The target is a MarR-family DNA-binding transcriptional regulator from Streptosporangiaceae.

Target sequence: MTASGLAAAEQITPQSMAVILAALHDQGFVDRVPDPHDRRQILWSVTTRGREAVAEDRARRARWLVTAIDEELTDEETARLRDAARLLNRIMDRSETDGS

Starting binder sequence: GAKKIFNKFKSIYKLRQLVFDIILVLDPDDGLEIAREIRKAIHKQRRSFRKFKKKSPNKELEEGYNEFEKKLDKTVSALDKLTILDALINA

Computed backbone of the complex, before any changes:
Amino acid sequence: MTASGLAAAEQITPQSMAVILAALHDQGFVDRVPDPHDRRQILWSVTTRGREAVAEDRARRARWLVTAIDEELTDEETARLRDAARLLNRIMDRSETDGS
Amino acid sequence: GAKKIFNKFKSIYKLRQLVFDIILVLDPDDGLEIAREIRKAIHKQRRSFRKFKKKSPNKELEEGYNEFEKKLDKTVSALDKLTILDALINA
Repeated sequence: MTASGLAAAEQITPQSMAVILAALHDQGFVDRVPDPHDRRQILWSVTTRGREAVAEDRARRARWLVTAIDEELTDEETARLRDAARLLNRIMDRSETDGS
Repeated sequence: GAKKIFNKFKSIYKLRQLVFDIILVLDPDDGLEIAREIRKAIHKQRRSFRKFKKKSPNKELEEGYNEFEKKLDKTVSALDKLTILDALINA
């Protein structure tokens, strides 16, 4: 995927995308290669280290919650908790707007 | 006054981080789509806080404002990286 296509899809400016991709490349999380169909274009792809970084981030965020949810909640209760979390996010957005 | 509004920004930030962690645990297949929604929400929160900071300067709170803004910047950066890596994984 090109940097410009990625920036459009993720609603990030091209300048910010370039900075992000450079940082990810320096960390070994992404590679760049010429587009085989247009040698003037650069395609970005994720590395094995990049895939692992995503998985590790998810695991780090969920350390104690996974065990507690699996042990204490039914599948139905878990679905209700997920829905409640999304409702809380909506309420938090309203509070920012009403700060005026 | 300004301190009450600033404390509200901090409370909402903390709650949003907890909510995001819950969603990632409960919906790992769709969790990165929610990460994009949280990314948008945190970007909006940062814009709102910067506007509040500009309109309500306070010397007693200035250090706290700057520390909180740095925390928002770090969260934005982490979410940008996470979602961009996911976009490339699924491309």

Every structure and binding effect below is a computed prediction, not a measurement.

The first trial made V19D and D21V in the starting binder, whose V19 packed against target A85, L88 and M92 while D21 formed a salt bridge with target R61. The variant ranked lower, so the start remained the parent, the best design so far. D19 found no steady contact, and V21 traded the salt bridge for target L65. A carboxylate probably suited that nonpolar patch at position 19 poorly.

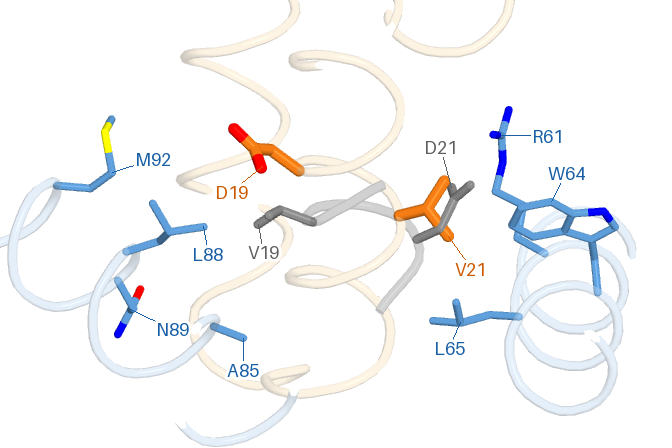
V19D and D21V near target R61, L65, A85, L88 and M92, with old side chains gray, new ones orange and target residues blue. Here and below, any dashes link polar atoms that lie close in one sampled model; some don't hold up in repeat predictions, and the text doesn't count them.

Trial 2 combined R16L and L26G. Binder R16 had touched target N89 and M92 and bridged to D93 and E96, while L26 sat among target I69, T78, L81 and R82. This pair was inferior by the score. Neither replacement held a contact, suggesting a cost from lost charge pairing, lost packing or both.

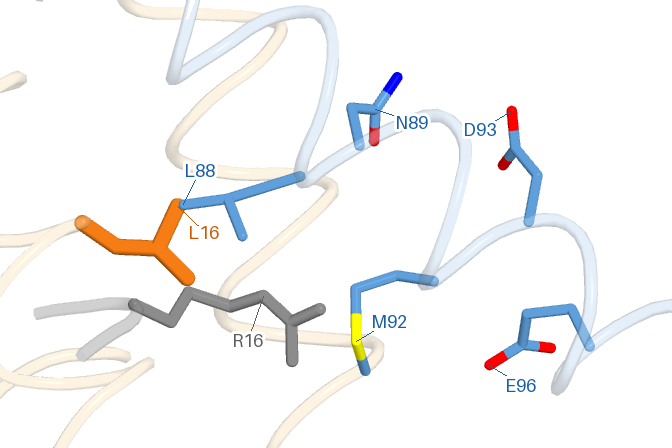
R16L beside target N89, M92, D93 and E96.

In trial 3, A41R replaced a residue grazing target D93 and E96, and L85R one resting on target L24, F29 and V54. The ranking hardly moved, and the parent stayed. R41 paired with target D93, while R85 kept the leucine's partners and reached target D57. Arginine's long hydrocarbon stem may have stood in for leucine.

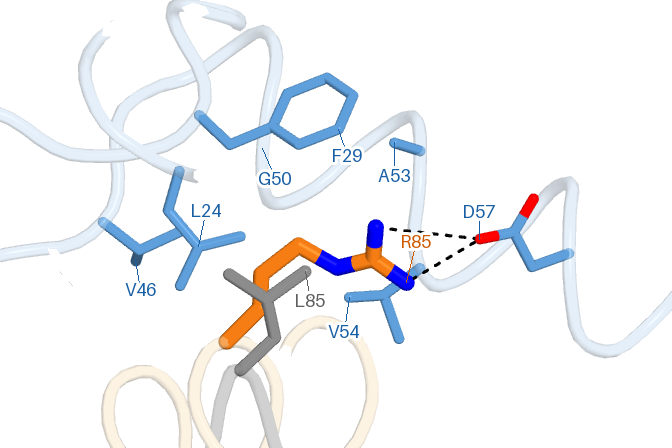
L85R among target L24, F29, V54 and D57.

Trial 4 introduced D27Y, L85I and L88V. Binder D27 had formed salt bridges with target R82 and R86, L85 lay by target F29, and L88 touched target L6 and W44. By the model, binding became less likely. The complex could not be placed reliably, so contacts offered no explanation.

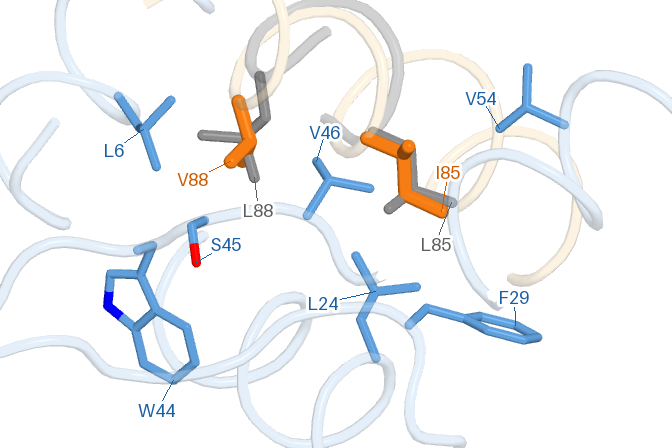
L85I and L88V near target L6, L24, F29 and W44.

Trial 5 paired R16K, opposite target D93 and E96, with I89F, where isoleucine had touched target V46, R51 and V54. It ranked lower. K16 retained target M92 and E96 but lost N89 and D93, and F89 lost target V54. Either lysine's shorter reach or the ring's shape could have been responsible.

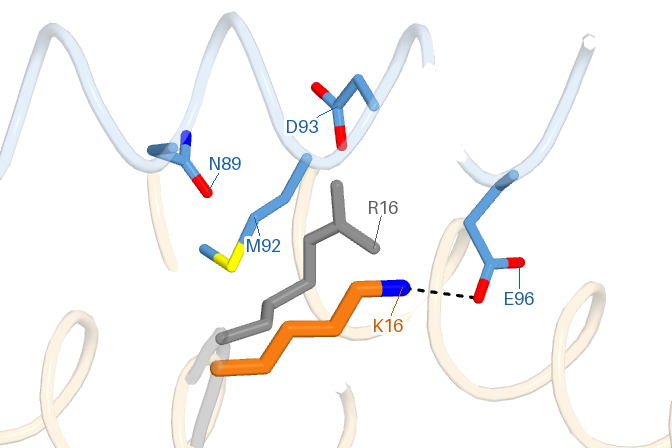
R16K facing target M92, D93 and E96.

Trial 6 made L26R, L88V and A91T, at residues that had touched target L81, W44 and M1, respectively. The result was far inferior by the score. No dependable pose emerged, although placing a charge in the largely nonpolar pocket around binder position 26 was a plausible liability.

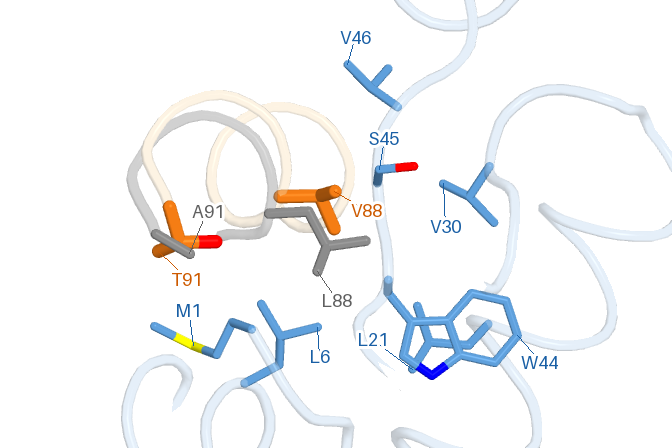
L88V and A91T near target M1, L6 and W44.

Trial 7 combined L26V in that pocket, L82Y at a contact with target V54, and L88K at one with target L6 and W44. This variant was less likely to bind, by the model. Its placement was uncertain, leaving weaker hydrophobic packing as only a guess.

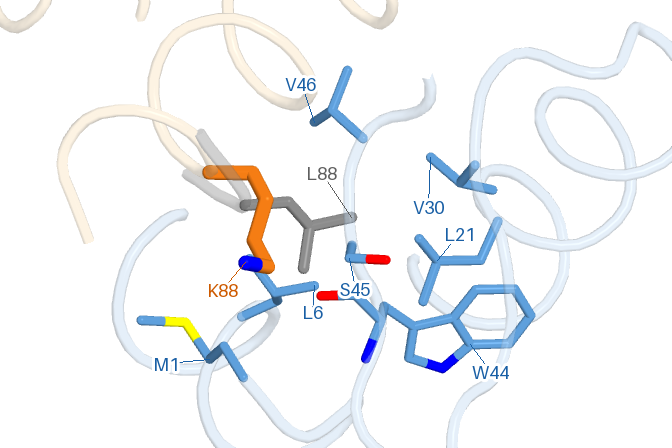
L88K beside target L6, W44 and V46.

In trial 8, L26F and L85E replaced the leucines lying against target L81 and F29, respectively. The design ranked below the parent. F26 preserved the pocket contacts, whereas E85 left target L24 and F29 for V46 and G50. That shift cast suspicion on the glutamate, though it was not tested alone.

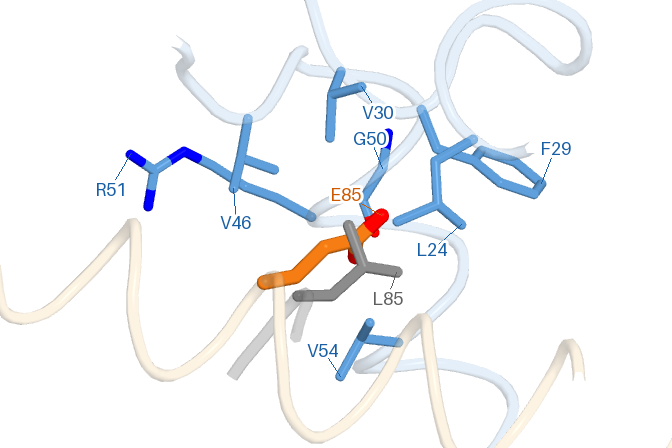
L85E among target L24, F29, V46, G50 and V54.

Trial 9 made R16Q, R36H and R39Y. Binder R16 had paired with target D93 and E96, and the other arginines with target E10. The variant was comparable by the score and was not kept. Q16 touched only target M92, H36 hydrogen-bonded to target E10, and Y39 made glancing contact. Those salt bridges appeared dispensable in this combination.

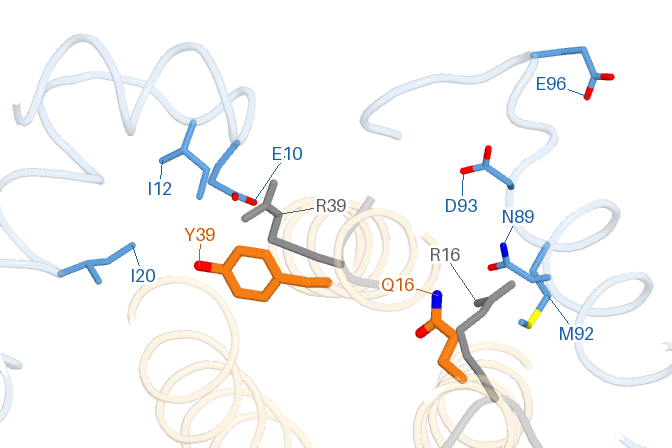
R16Q and R39Y with target E10, I12, M92, D93 and E96.

Trial 10 brought I84T and A91Q. Binder I84 had touched target L6, E10, M17, I20 and L24, and A91 had met target M1. The design ranked higher and became the parent. T84 kept target M17, I20 and L24, while Q91 added a hydrogen bond to the backbone of target M1. That bond, or less bulk at position 84, may have helped.

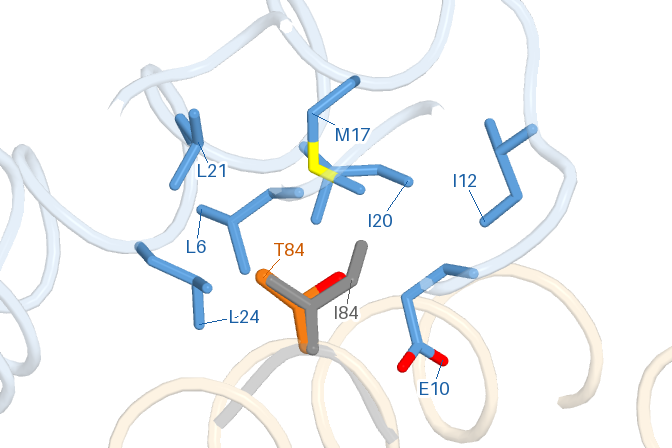
I84T among target L6, E10, M17, I20 and L24.

Trial 11 applied R16E and D21Q to salt-bridging residues, and I23W to one lying on target A85 and R86. Modelled binding was about as likely as before, so the parent stood. E16 had no stable partner, Q21 just brushed target L65, and W23 skimmed target A85. The contacts did not explain why these losses were tolerated.

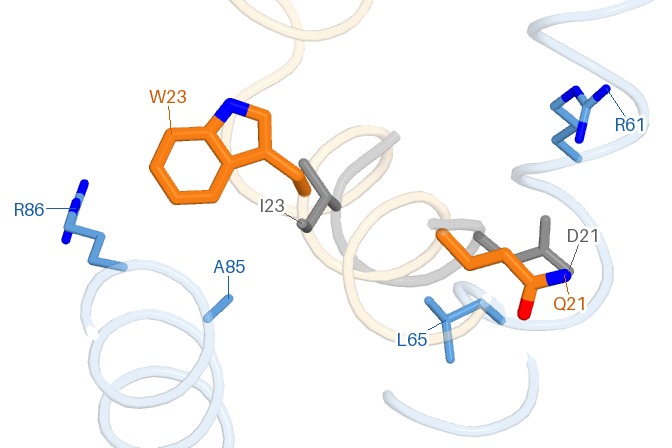
I23W and D21Q near target R61, L65, A85 and R86.

In trial 12 the substitutions were G31A, T83V and D86L. Binder T83 had grazed target E10, and the others lacked steady contacts. Superior by the score, this variant became the parent. V83 packed against target E10, while A31 and L86 lightly met target R58 and V54, although binder R39 lost its salt bridge. Added packing, or a steadier helix with alanine replacing glycine, might account for the gain.

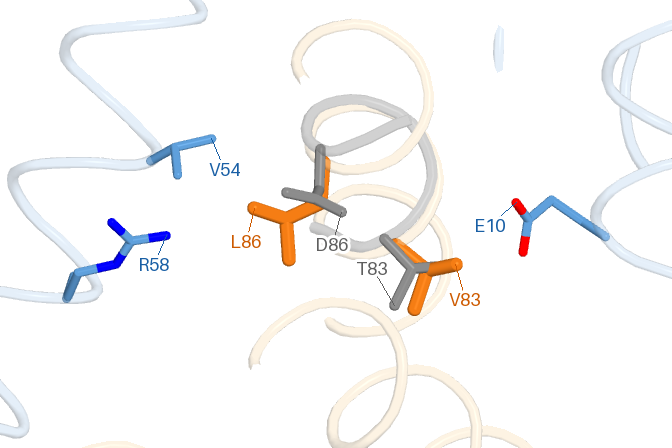
T83V and D86L near target E10, V54 and R58.

Trial 13 made R16M and Q91W, where R16 had engaged target N89, M92, D93 and E96, and Q91 had rested on target M1. The model judged binding less likely. W91 kept its partner, but M16 disengaged, and binder L15 and V19 lost target M92. This wider loosening may have mattered more than the missing charge.

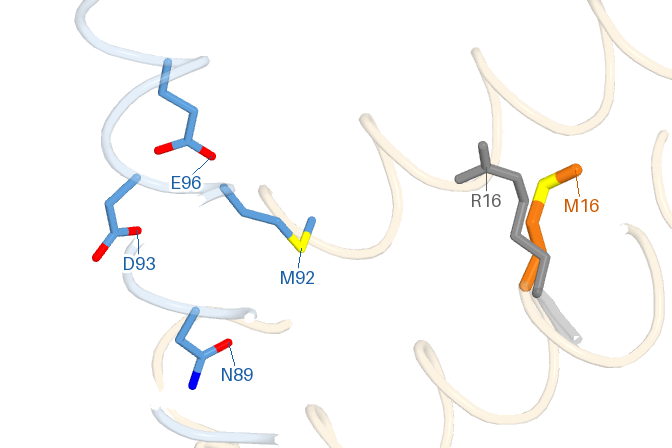
R16M beside target N89, M92, D93 and E96.

Trial 14 combined V19N, I89M and Q91I, at contacts with target L88, V46 and M1, respectively. It ranked about level with the parent, which was retained. M89 and I91 preserved their contacts, and N19 kept most of the packing while hydrogen-bonding to target N89 and the A85 backbone. Those bonds perhaps offset the cost of burying a polar group.

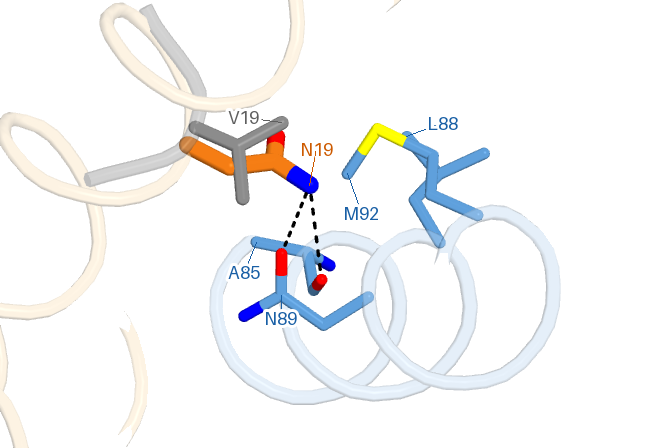
V19N among target A85, L88, N89 and M92.

Trial 15 introduced R16H, D21Y and D27W, replacing the partners of target D93 and E96, of R61, and of R82 and R86. It ranked far lower. The rings lay against target M92, R61 and R82, but the salt bridges vanished and neighbouring packing thinned. Since changes at 16 and 21 had been tolerated together, position 27 or the combined bulk seemed the likelier cause.

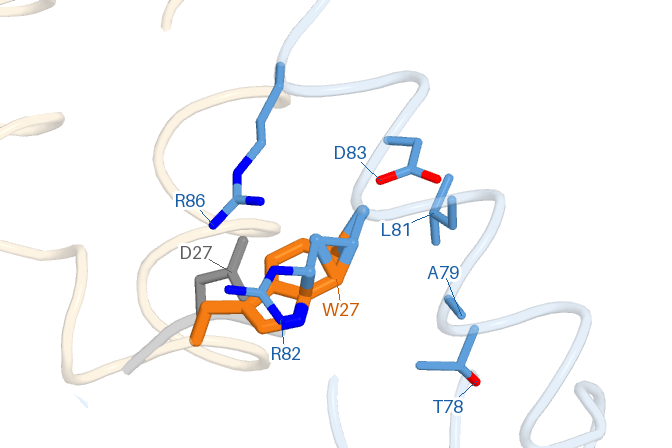
D27W near target L81, R82 and R86.

Trial 16 made I23Q, L26F and D27E. Binder I23 had touched target A85 and R86, L26 occupied the pocket by target I69, and D27 paired with target R82 and R86. The variant was more likely to bind, by the model, and was carried forward. Q23 hydrogen-bonded to target N89, while F26 and E27 kept the pocket contacts and salt bridges. The new bond, a fuller pocket or glutamate's longer reach could each have contributed.

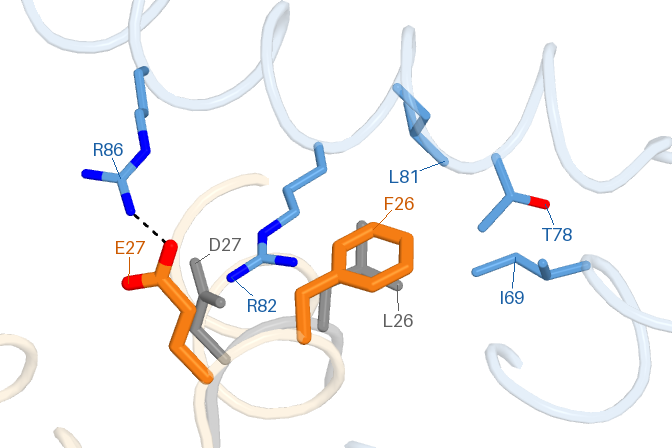
L26F and D27E with target I69, T78, L81, R82 and R86.

Trial 17 combined F26W in that pocket, Q45N at a contact with target E96, and I89E at one with target V46 and R51. By the score, it was inferior. W26 and E89 kept the same neighbours and N45 hydrogen-bonded to target E96, but binder R16 lost its bond to the backbone of target M92. These modest changes left the cause unclear.

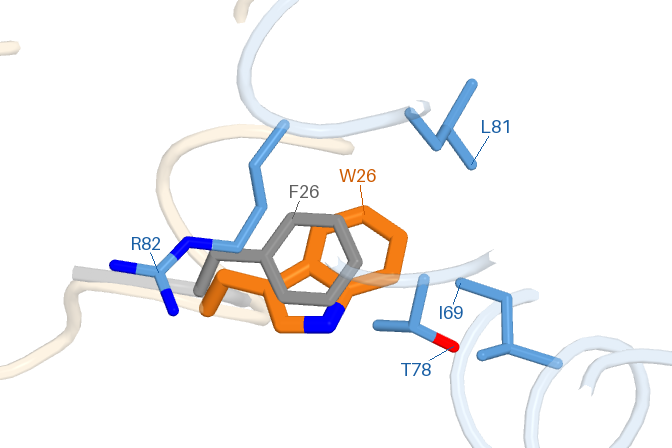
F26W among target I69, T78, L81 and R82.

The best design came from trial 16 and ranked far higher than the start, with a confidently predicted interface. It carried I23Q, L26F, D27E, G31A, T83V, I84T, D86L and A91Q.

Final binder sequence: GAKKIFNKFKSIYKLRQLVFDIQLVFEPDDALEIAREIRKAIHKQRRSFRKFKKKSPNKELEEGYNEFEKKLDKTVSALDKLVTLLALINQ

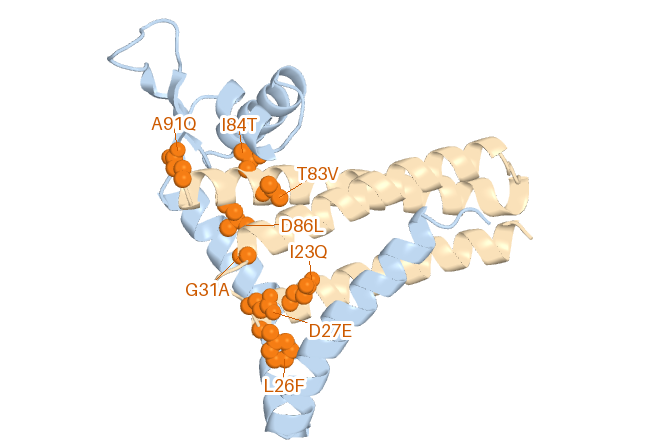
The final complex, with the target pale blue, the binder pale orange and side chains that differ from the start as orange spheres.

The predictions favored a binder with two hydrophobic contact surfaces edged by polar bonds. On its first helix, V19, I22 and V25 covered target L65, L81, L88 and M92, with leucine or phenylalanine at 26 filling the pocket by target I69. On its third helix, L85, L88 and I89 covered target L24, F29, W44 and V46. Around these, the model favored an acid at 27 for target R82 and R86, and the improved designs carried hydrogen-bonding glutamines at 23 and 91. Binder R16 and D21 supplied complementary charges, though both were sometimes replaceable.

Because substitutions always came in groups, the cautions are inferences. The predictions argued against small or charged residues at 26, aromatics at 27, acids at 19, 85 or 89, and valine or lysine at 88.